Student: The target is UPF0201 protein FFONT_1142 from Thermoprotei: MEIPVKPTESEKNLALLVEKIMEPEEIYSEDLGIEKKIVARSKCISSLKKMHYLLRSERILDSARRYLKEGVADKMIVVMLHKQALAAGRISFVSEERESPLGAVKLYIYHDNPHDVIDWLAPPTRKGRPVFERGVPEPDCY

The starting design is a 63-residue minibinder: MKTKKELIKALREALEEARPSSSEEEVKAAMRKILAAYPGVTTPRRRRNLLLIFIHLWRRLRQ

Structure prediction before any mutation:
């Protein structure tokens, strides 16, 4: 998970956004001169169980499934989230960096079977309800 | 007759070739060139996501 840091923003406050989505094993900042970001990492897919809950609570499984599928390349998934919406405790997907004022949050997920991760996070729905629910795909951790 | 599989392979090869002394901007430029060589294989949104993924992977290999 990567969160851009603008000059007017607090790193400490932005680091709190991580825990709304995931349980990190490490959090650190990277300063690349003009660009600065908070980086949060976990080896385990199950670290995303807060995201799993929020996608259902907000009733956005159809939208989430679409963005996740479009974010797959090889064994990796990338999605972008609206920073200010996340600060308010909501998941809102964006397709471009500029749709999120002050930059978009990036979530990178690696798995041998990324479509199984998508089925865990955002299964297909009928009448707003998931057609099935599954557990975290193995391996959970790398 | 170019395919998504060929695009992914080309991006992986560029990732392997770029690692020793390349700047992030040089790697981005190389990967944008590859993406431009495969018109119609993906959508603009998928191209942006591919770039994000491969730059992320390049950063991990640097560490």
């Amino acid at each position: 998970m990567e969160i851009p840091v603008k000059p007017t923003e607090s790193e400490k406050n932005l680091a709190l956004l991580v825990e709304k989505i995931m349980e990190p094993e490490e959090i650190y900042s990277e300063d690349l001169g003009i660009e600065k970001k908070i980086v949060a990492r976990s080896k385990c897919i199950s670290s995303l169980k807060k995201m799993h809950y929020l996608l259902r609570s907000e009733r956005i499984l159809d939208s989430a499934r679409r963005y996740l599928k479009e974010g797959v390349a090889d064994k990796m998934i990338v999605v972008m989230l609206h920073k200010q919406a996340l600060a308010a405790g909501r998941i809102s997907f964006v397709s471009e960096e500029r749709e999120s004022p002050l930059g978009a949050v990036k979530l990178y997920i690696y798995h041998d079977n990324p479509h199984d991760v998508i089925d865990w996070l955002a299964p297909p729905t009928r009448k707003g309800r998931p057609v099935f629910e599954r557990g975290v795909p193995e391996p959970d951790c790398y | 007759m170019k395919t998504k599989k060929e695009l992914i392979k080309a991006l992986r090869e560029a990732l392997e070739e770029a690692r020793p002394s390349s700047s992030e901007e040089e790697v981005k430029a190389a990967m944008r060139k590859i993406l431009a060589a495969y018109p119609g294989v993906t959508t603009p949104r998928r191209r942006r996501n591919l770039l994000l993924i491969f730059i992320h992977l390049w950063r991990r290999l640097r560490q």

Where do they meet?

Tutor: Mostly along the binder's helix 3, which lies across target strand residues M76, V78, M80 and Y108 and reaches the neighbouring stretch from E70 to D74. Binder helix 1 adds a salt bridge from R12 to target D74. Every structure and effect here is a prediction, with no binding measurements behind it.

Student: Each mutant is built on the incumbent, the best design so far, and compared with it. What do the binder swaps K4F and K33R do?

Tutor: They are predicted to strengthen binding, so this mutant becomes the incumbent. In helix 1, K4 has no lasting contact, whereas F4 grazes target V72. Position 33, in helix 2, makes none with either side chain. The new hydrophobic touch may help, but the swaps are not separated.

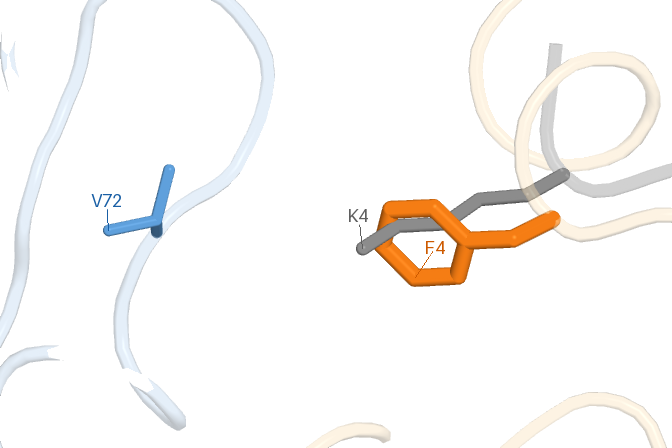
Close-up of K4F near target V72, with the old side chain gray, the new one orange and target residues blue. The close-ups each come from a single predicted structure, whose polar contacts are dashed; only those that persist from model to model count as bonds in the text.

Student: What about F4V with R60F?

Tutor: Binding is predicted to weaken sharply. The shorter V4 no longer reaches target V72. R60, late in helix 3, rests against target R41 despite their shared charge, while F60 only brushes it. These small changes hardly explain so large a drop.

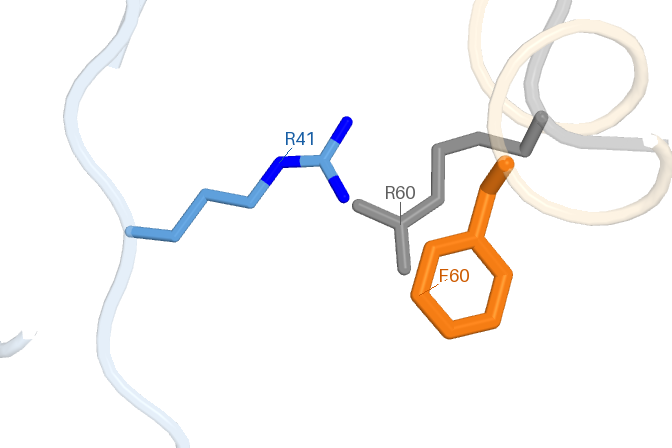
R60F beside target R41.

Student: And I8M with N49I?

Tutor: This pair is predicted to weaken binding greatly. In helix 1, position 8 trades a faint touch on target A73 for one on D74. In helix 3, I49 still sits against target G71 and V78 but cannot make N49's hydrogen bond to the E70 backbone. That loss is a plausible cause, although binder R46 picks up a bond to the same backbone.

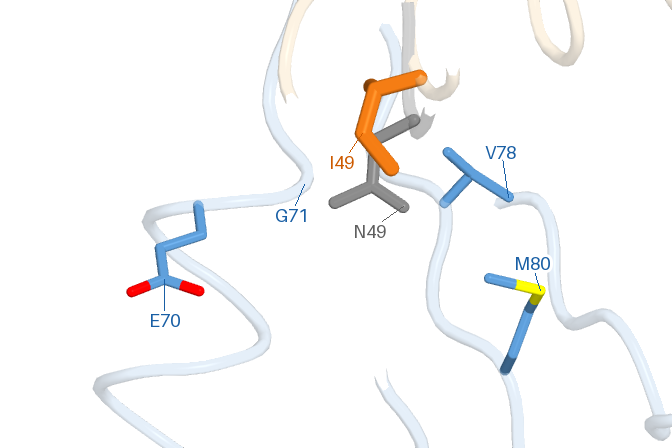
N49I with target E70, G71, V78 and M80.

Student: How does L50T fare?

Tutor: It is predicted to strengthen binding and is carried forward. L50 only skims target A73, while the smaller T50 nestles against it. Binder I8 also settles onto A73 and D74, and I53 reaches I77, though binder R45 loses Y67 and L52 loses V78. Less bulk may let the helices sit closer to this loop.

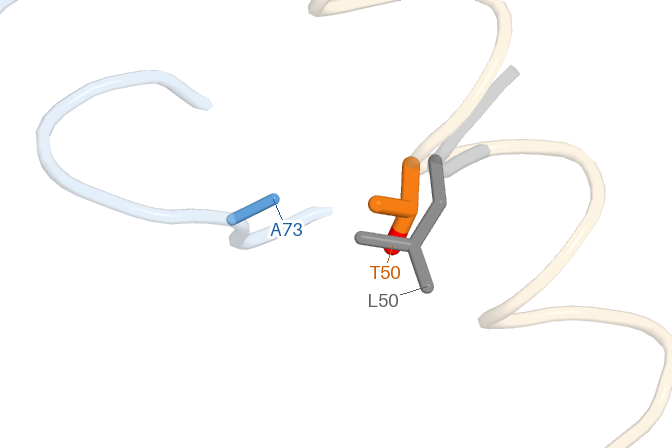
L50T next to target A73.

Student: What happens with L11A?

Tutor: The prediction is weaker binding. Neither side chain at this helix 1 position holds a target contact, so the interface offers no explanation. Leucine may support the binder's own fold.

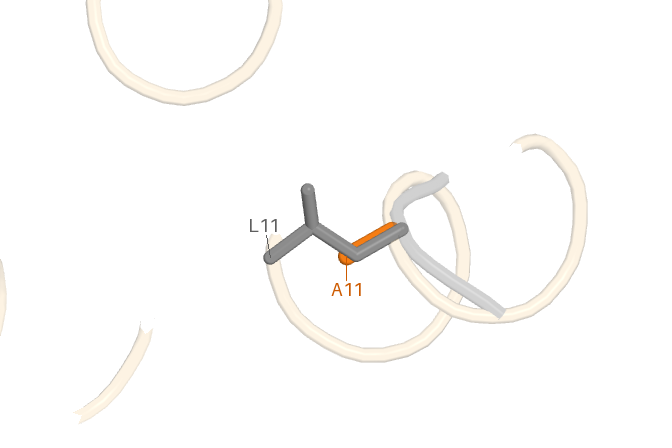
L11A, with no target residue near enough to draw.

Student: R46Q together with R60M?

Tutor: Predicted binding is essentially unchanged, and the incumbent stays. Q46 still leans on target E70 but lacks R46's hydrogen bond to the V72 backbone. M60 removes a positive charge near target R41, and binder F4 gains contact with A73. Losses and gains may cancel.

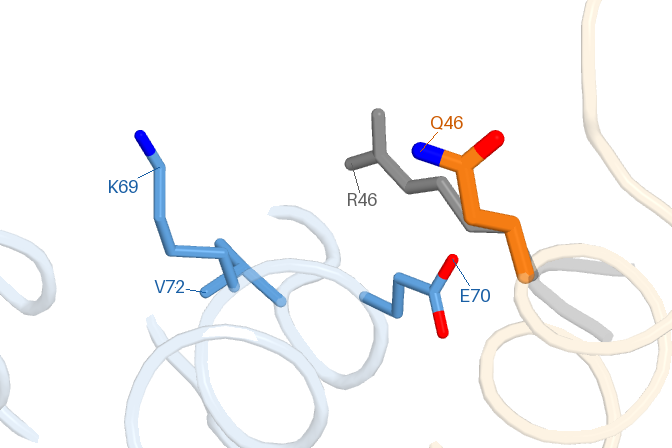
R46Q with target K69, E70 and V72.

Student: What about I53W and H56V?

Tutor: They are predicted to weaken binding severely, and the mutant cannot be placed reliably on the target. In the incumbent, I53 fits among target A73, M76, I77 and V78, and H56 lies against M76 and Y108. Tryptophan may be too large for the first spot, or valine too short for the second.

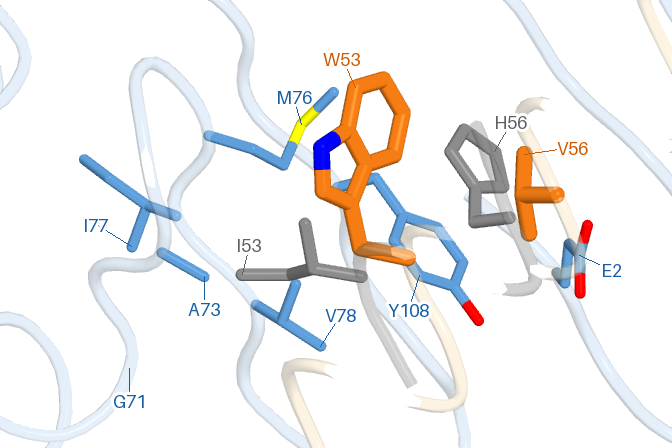
I53W and H56V with target E2, G71, A73, M76, I77, V78 and Y108.

Student: And L52Q with L57V?

Tutor: Together they are predicted to weaken binding. L52 touches target M80 and K106. Q52 keeps K106, adds V78 and hydrogen-bonds to Y108, but leaves M80. V57 retains leucine's contact with target M76. Perhaps the new bond does not repay the cost of putting a polar amide on a largely hydrophobic surface.

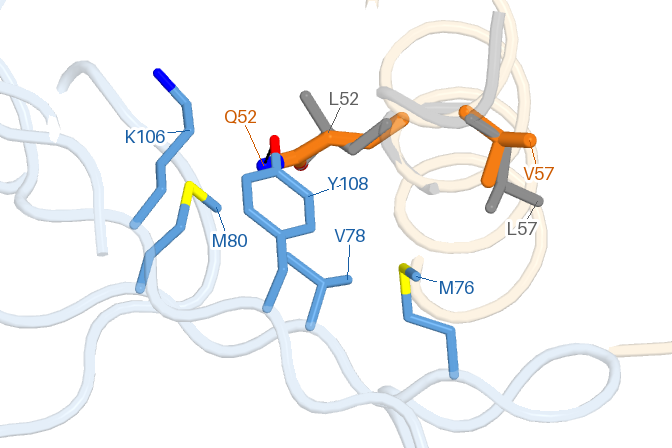
L52Q and L57V with target M76, V78, M80, K106 and Y108.

Student: What does H56W do alone?

Tutor: It is predicted to weaken binding. W56 keeps target M76 and Y108 and adds a hydrogen bond to E2. Binder L52 regains V78, while L57 loses M76. The larger ring may disturb the helix's fit, so an extra hydrogen bond need not be a net gain.

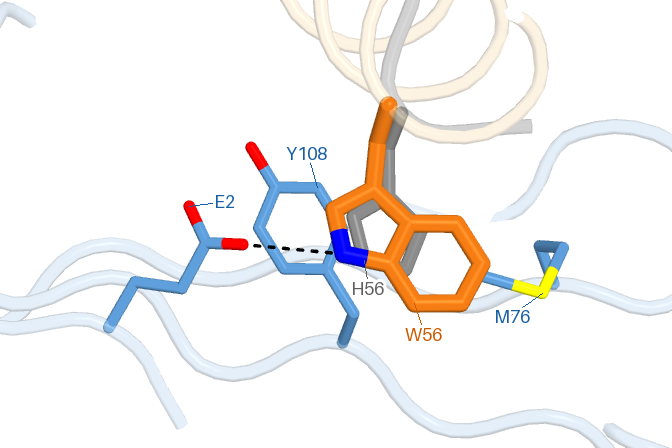
H56W with target E2, M76 and Y108.

Student: How about R12L with L57A?

Tutor: Binding is predicted to stay about level, so neither is kept. L12 gives up the salt bridge and only grazes target D74, A57 falls short of M76, and binder L52 regains V78. Both lost contacts appear dispensable, at least in this combination.

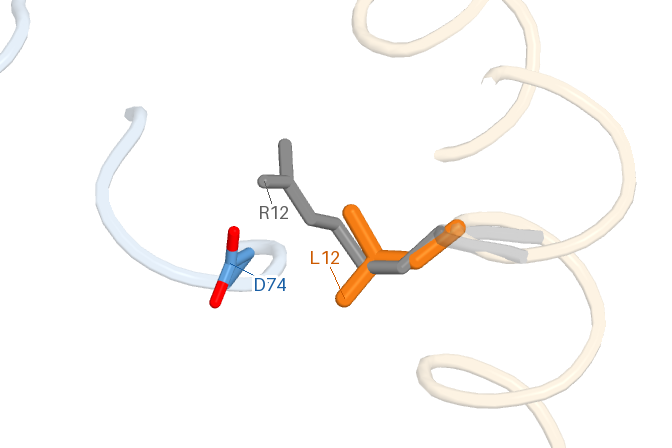
R12L beside target D74.

Student: I53K and L57F?

Tutor: A steep loss of binding is predicted, with no trustworthy placement of the binder. Lysine would bring a charge into the hydrophobic spot that I53 fills, which is usually costly. Phenylalanine might also crowd target M76, where L57 rests.

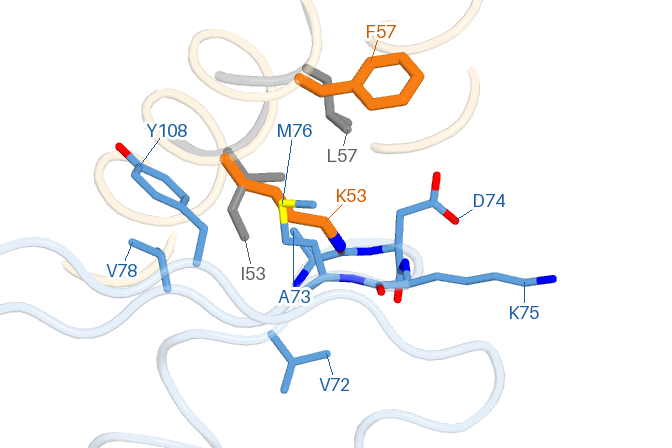
I53K and L57F overlaid on the incumbent's pose, with target V72, A73, D74, K75, M76, V78 and Y108.

Student: What about I53M with F54M?

Tutor: These are predicted to weaken binding drastically, and the docking is again uncertain. Methionine is hydrophobic but longer and more flexible than I53, so shape may matter here. Binder F54 only brushes target A73, though its ring could be supporting the fold.

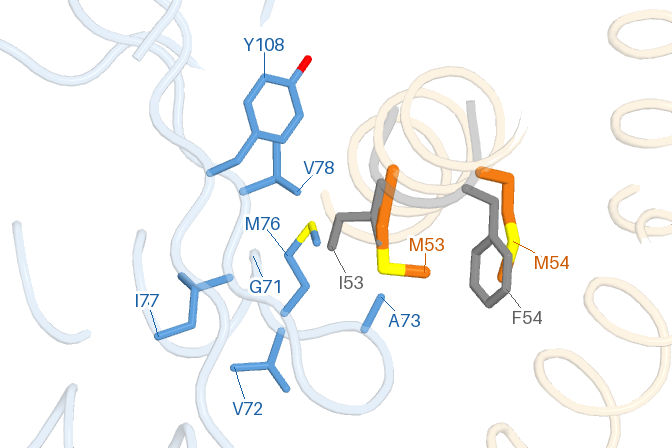
I53M and F54M with target G71, V72, A73, M76, I77, V78 and Y108.

Student: And F4Y with L52F?

Tutor: Weaker binding is predicted. Y4 lightly touches target A73 and D74 as well as V72, while binder I8 loses A73. F52 meets M80 and K106 just as leucine does, so its added bulk finds no new partner.

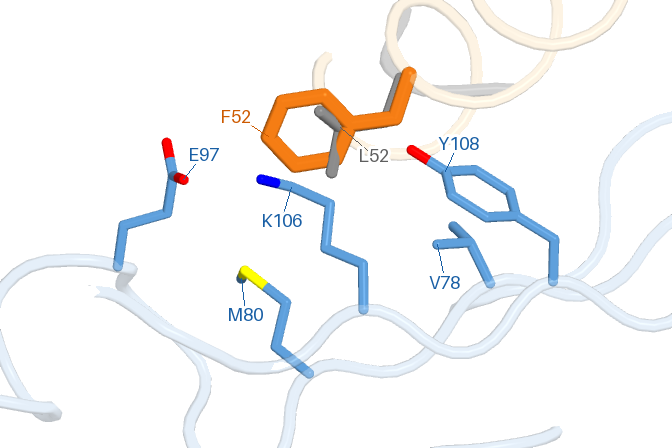
L52F with target V78, M80, E97, K106 and Y108.

Student: Suppose L52F comes with L57I instead?

Tutor: That too is predicted to weaken binding. F52 keeps the same partners, and I57 has a looser hold on target M76 than L57. Since both mutants share L52F, it is the natural suspect, though it never appears alone.

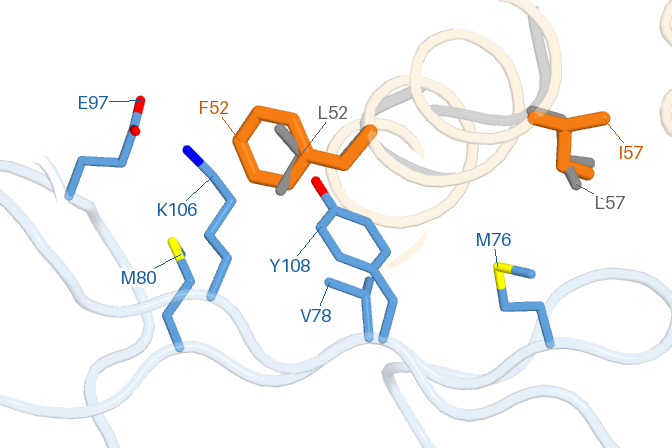
L52F and L57I with target M76, V78, M80, E97, K106 and Y108.

Student: What of I53L and H56L?

Tutor: Binding is predicted to weaken dramatically, leaving no dependable bound structure. Leucine matches isoleucine in size but branches farther from the backbone, which may fit poorly between target A73, M76 and V78. L56 also removes the ring that lies against target Y108. Either could be responsible.

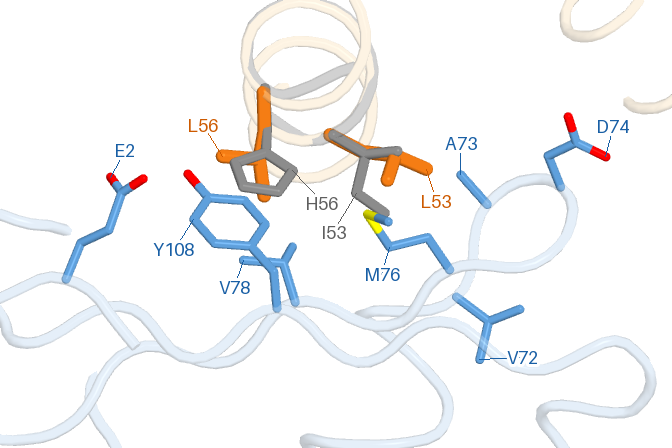
I53L and H56L overlaid on the incumbent's pose, with target E2, V72, A73, D74, M76, V78 and Y108.

Student: How do R45M and I53V fare?

Tutor: They are predicted to strengthen binding, giving a new incumbent. Early in helix 3, M45 gives up arginine's salt bridge to target E70, but still contacts E70 and S95 and adds Y67. Binder T43, in the preceding loop, now hydrogen-bonds to E70. V53 loses target I77 but keeps A73, M76 and V78, and binder L52 regains V78. Valine preserves isoleucine's branch next to the backbone, which may be why it fits, but the gain belongs to the pair.

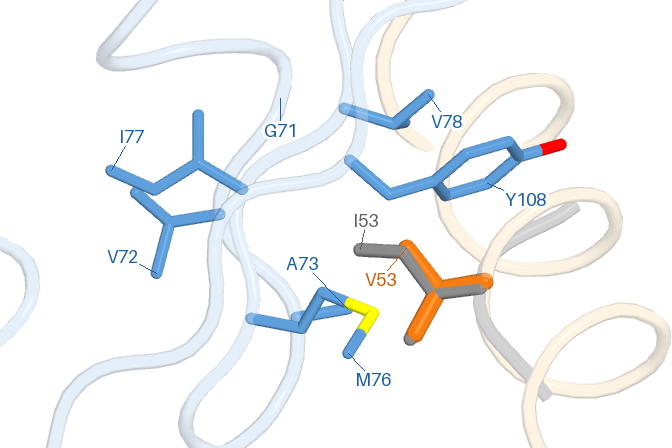
I53V with target G71, V72, A73, M76, I77, V78 and Y108.

Student: And F4R with R48Y?

Tutor: This mutant is predicted to weaken binding. R4 loses the touch on target V72. Y48 moves to target M80, abandoning R48's hydrogen bond to the S95 backbone and its contact with E96. Binder R46 also trades its bond to the V72 backbone for a salt bridge with E70. The lost backbone bonds may contribute.

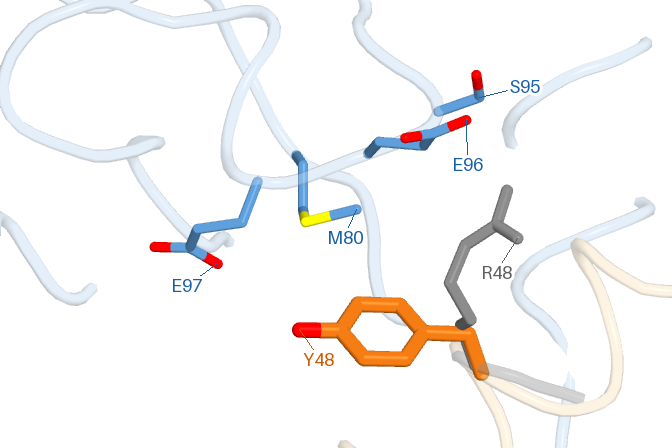
R48Y with target M80, S95, E96 and E97.

Student: Which design comes out best?

Tutor: The one carrying K4F, K33R, R45M, L50T and I53V. It is predicted to bind far more strongly than the start, with a confidently modelled interface: MKTFKELIKALREALEEARPSSSEEEVKAAMRRILAAYPGVTTPMRRRNTLLVFIHLWRRLRQ

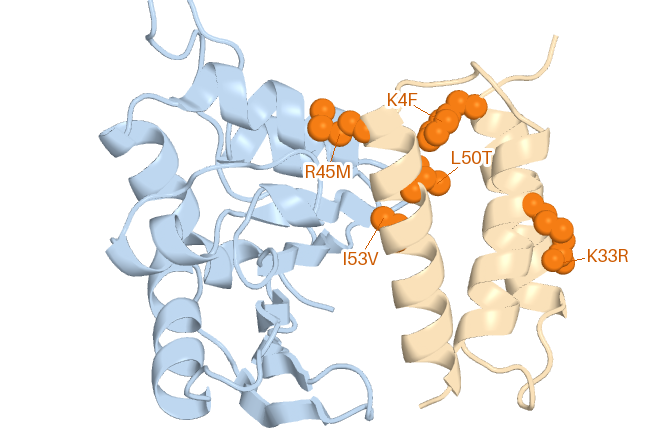
The whole final complex, with the target pale blue, the binder pale orange and side chains that differ from the start as orange spheres.

Student: So what does this target want from a binder?

Tutor: The predictions favor a helix fitted closely over target A73, M76, V78 and M80. At binder position 53 they favor a compact side chain branched near the backbone, valine or isoleucine. Around it they prefer a small threonine at 50, leucine at 52 and histidine at 56 against target Y108.

Alongside, they favor N49 and R48, which hydrogen-bond to the target backbone at E70 and S95. The best design also has methionine at 45 by target Y67 and phenylalanine at 4 near V72, though neither is tested alone. The binder's salt bridges from positions 12 and 45 seem expendable.

The predictions argue against tryptophan at 56 and against trimming L11. With less certainty, since those swaps come in pairs, they disfavor long, bulky or charged side chains at 53, phenylalanine or glutamine at 52, and giving up the backbone hydrogen bonds from 48 and 49.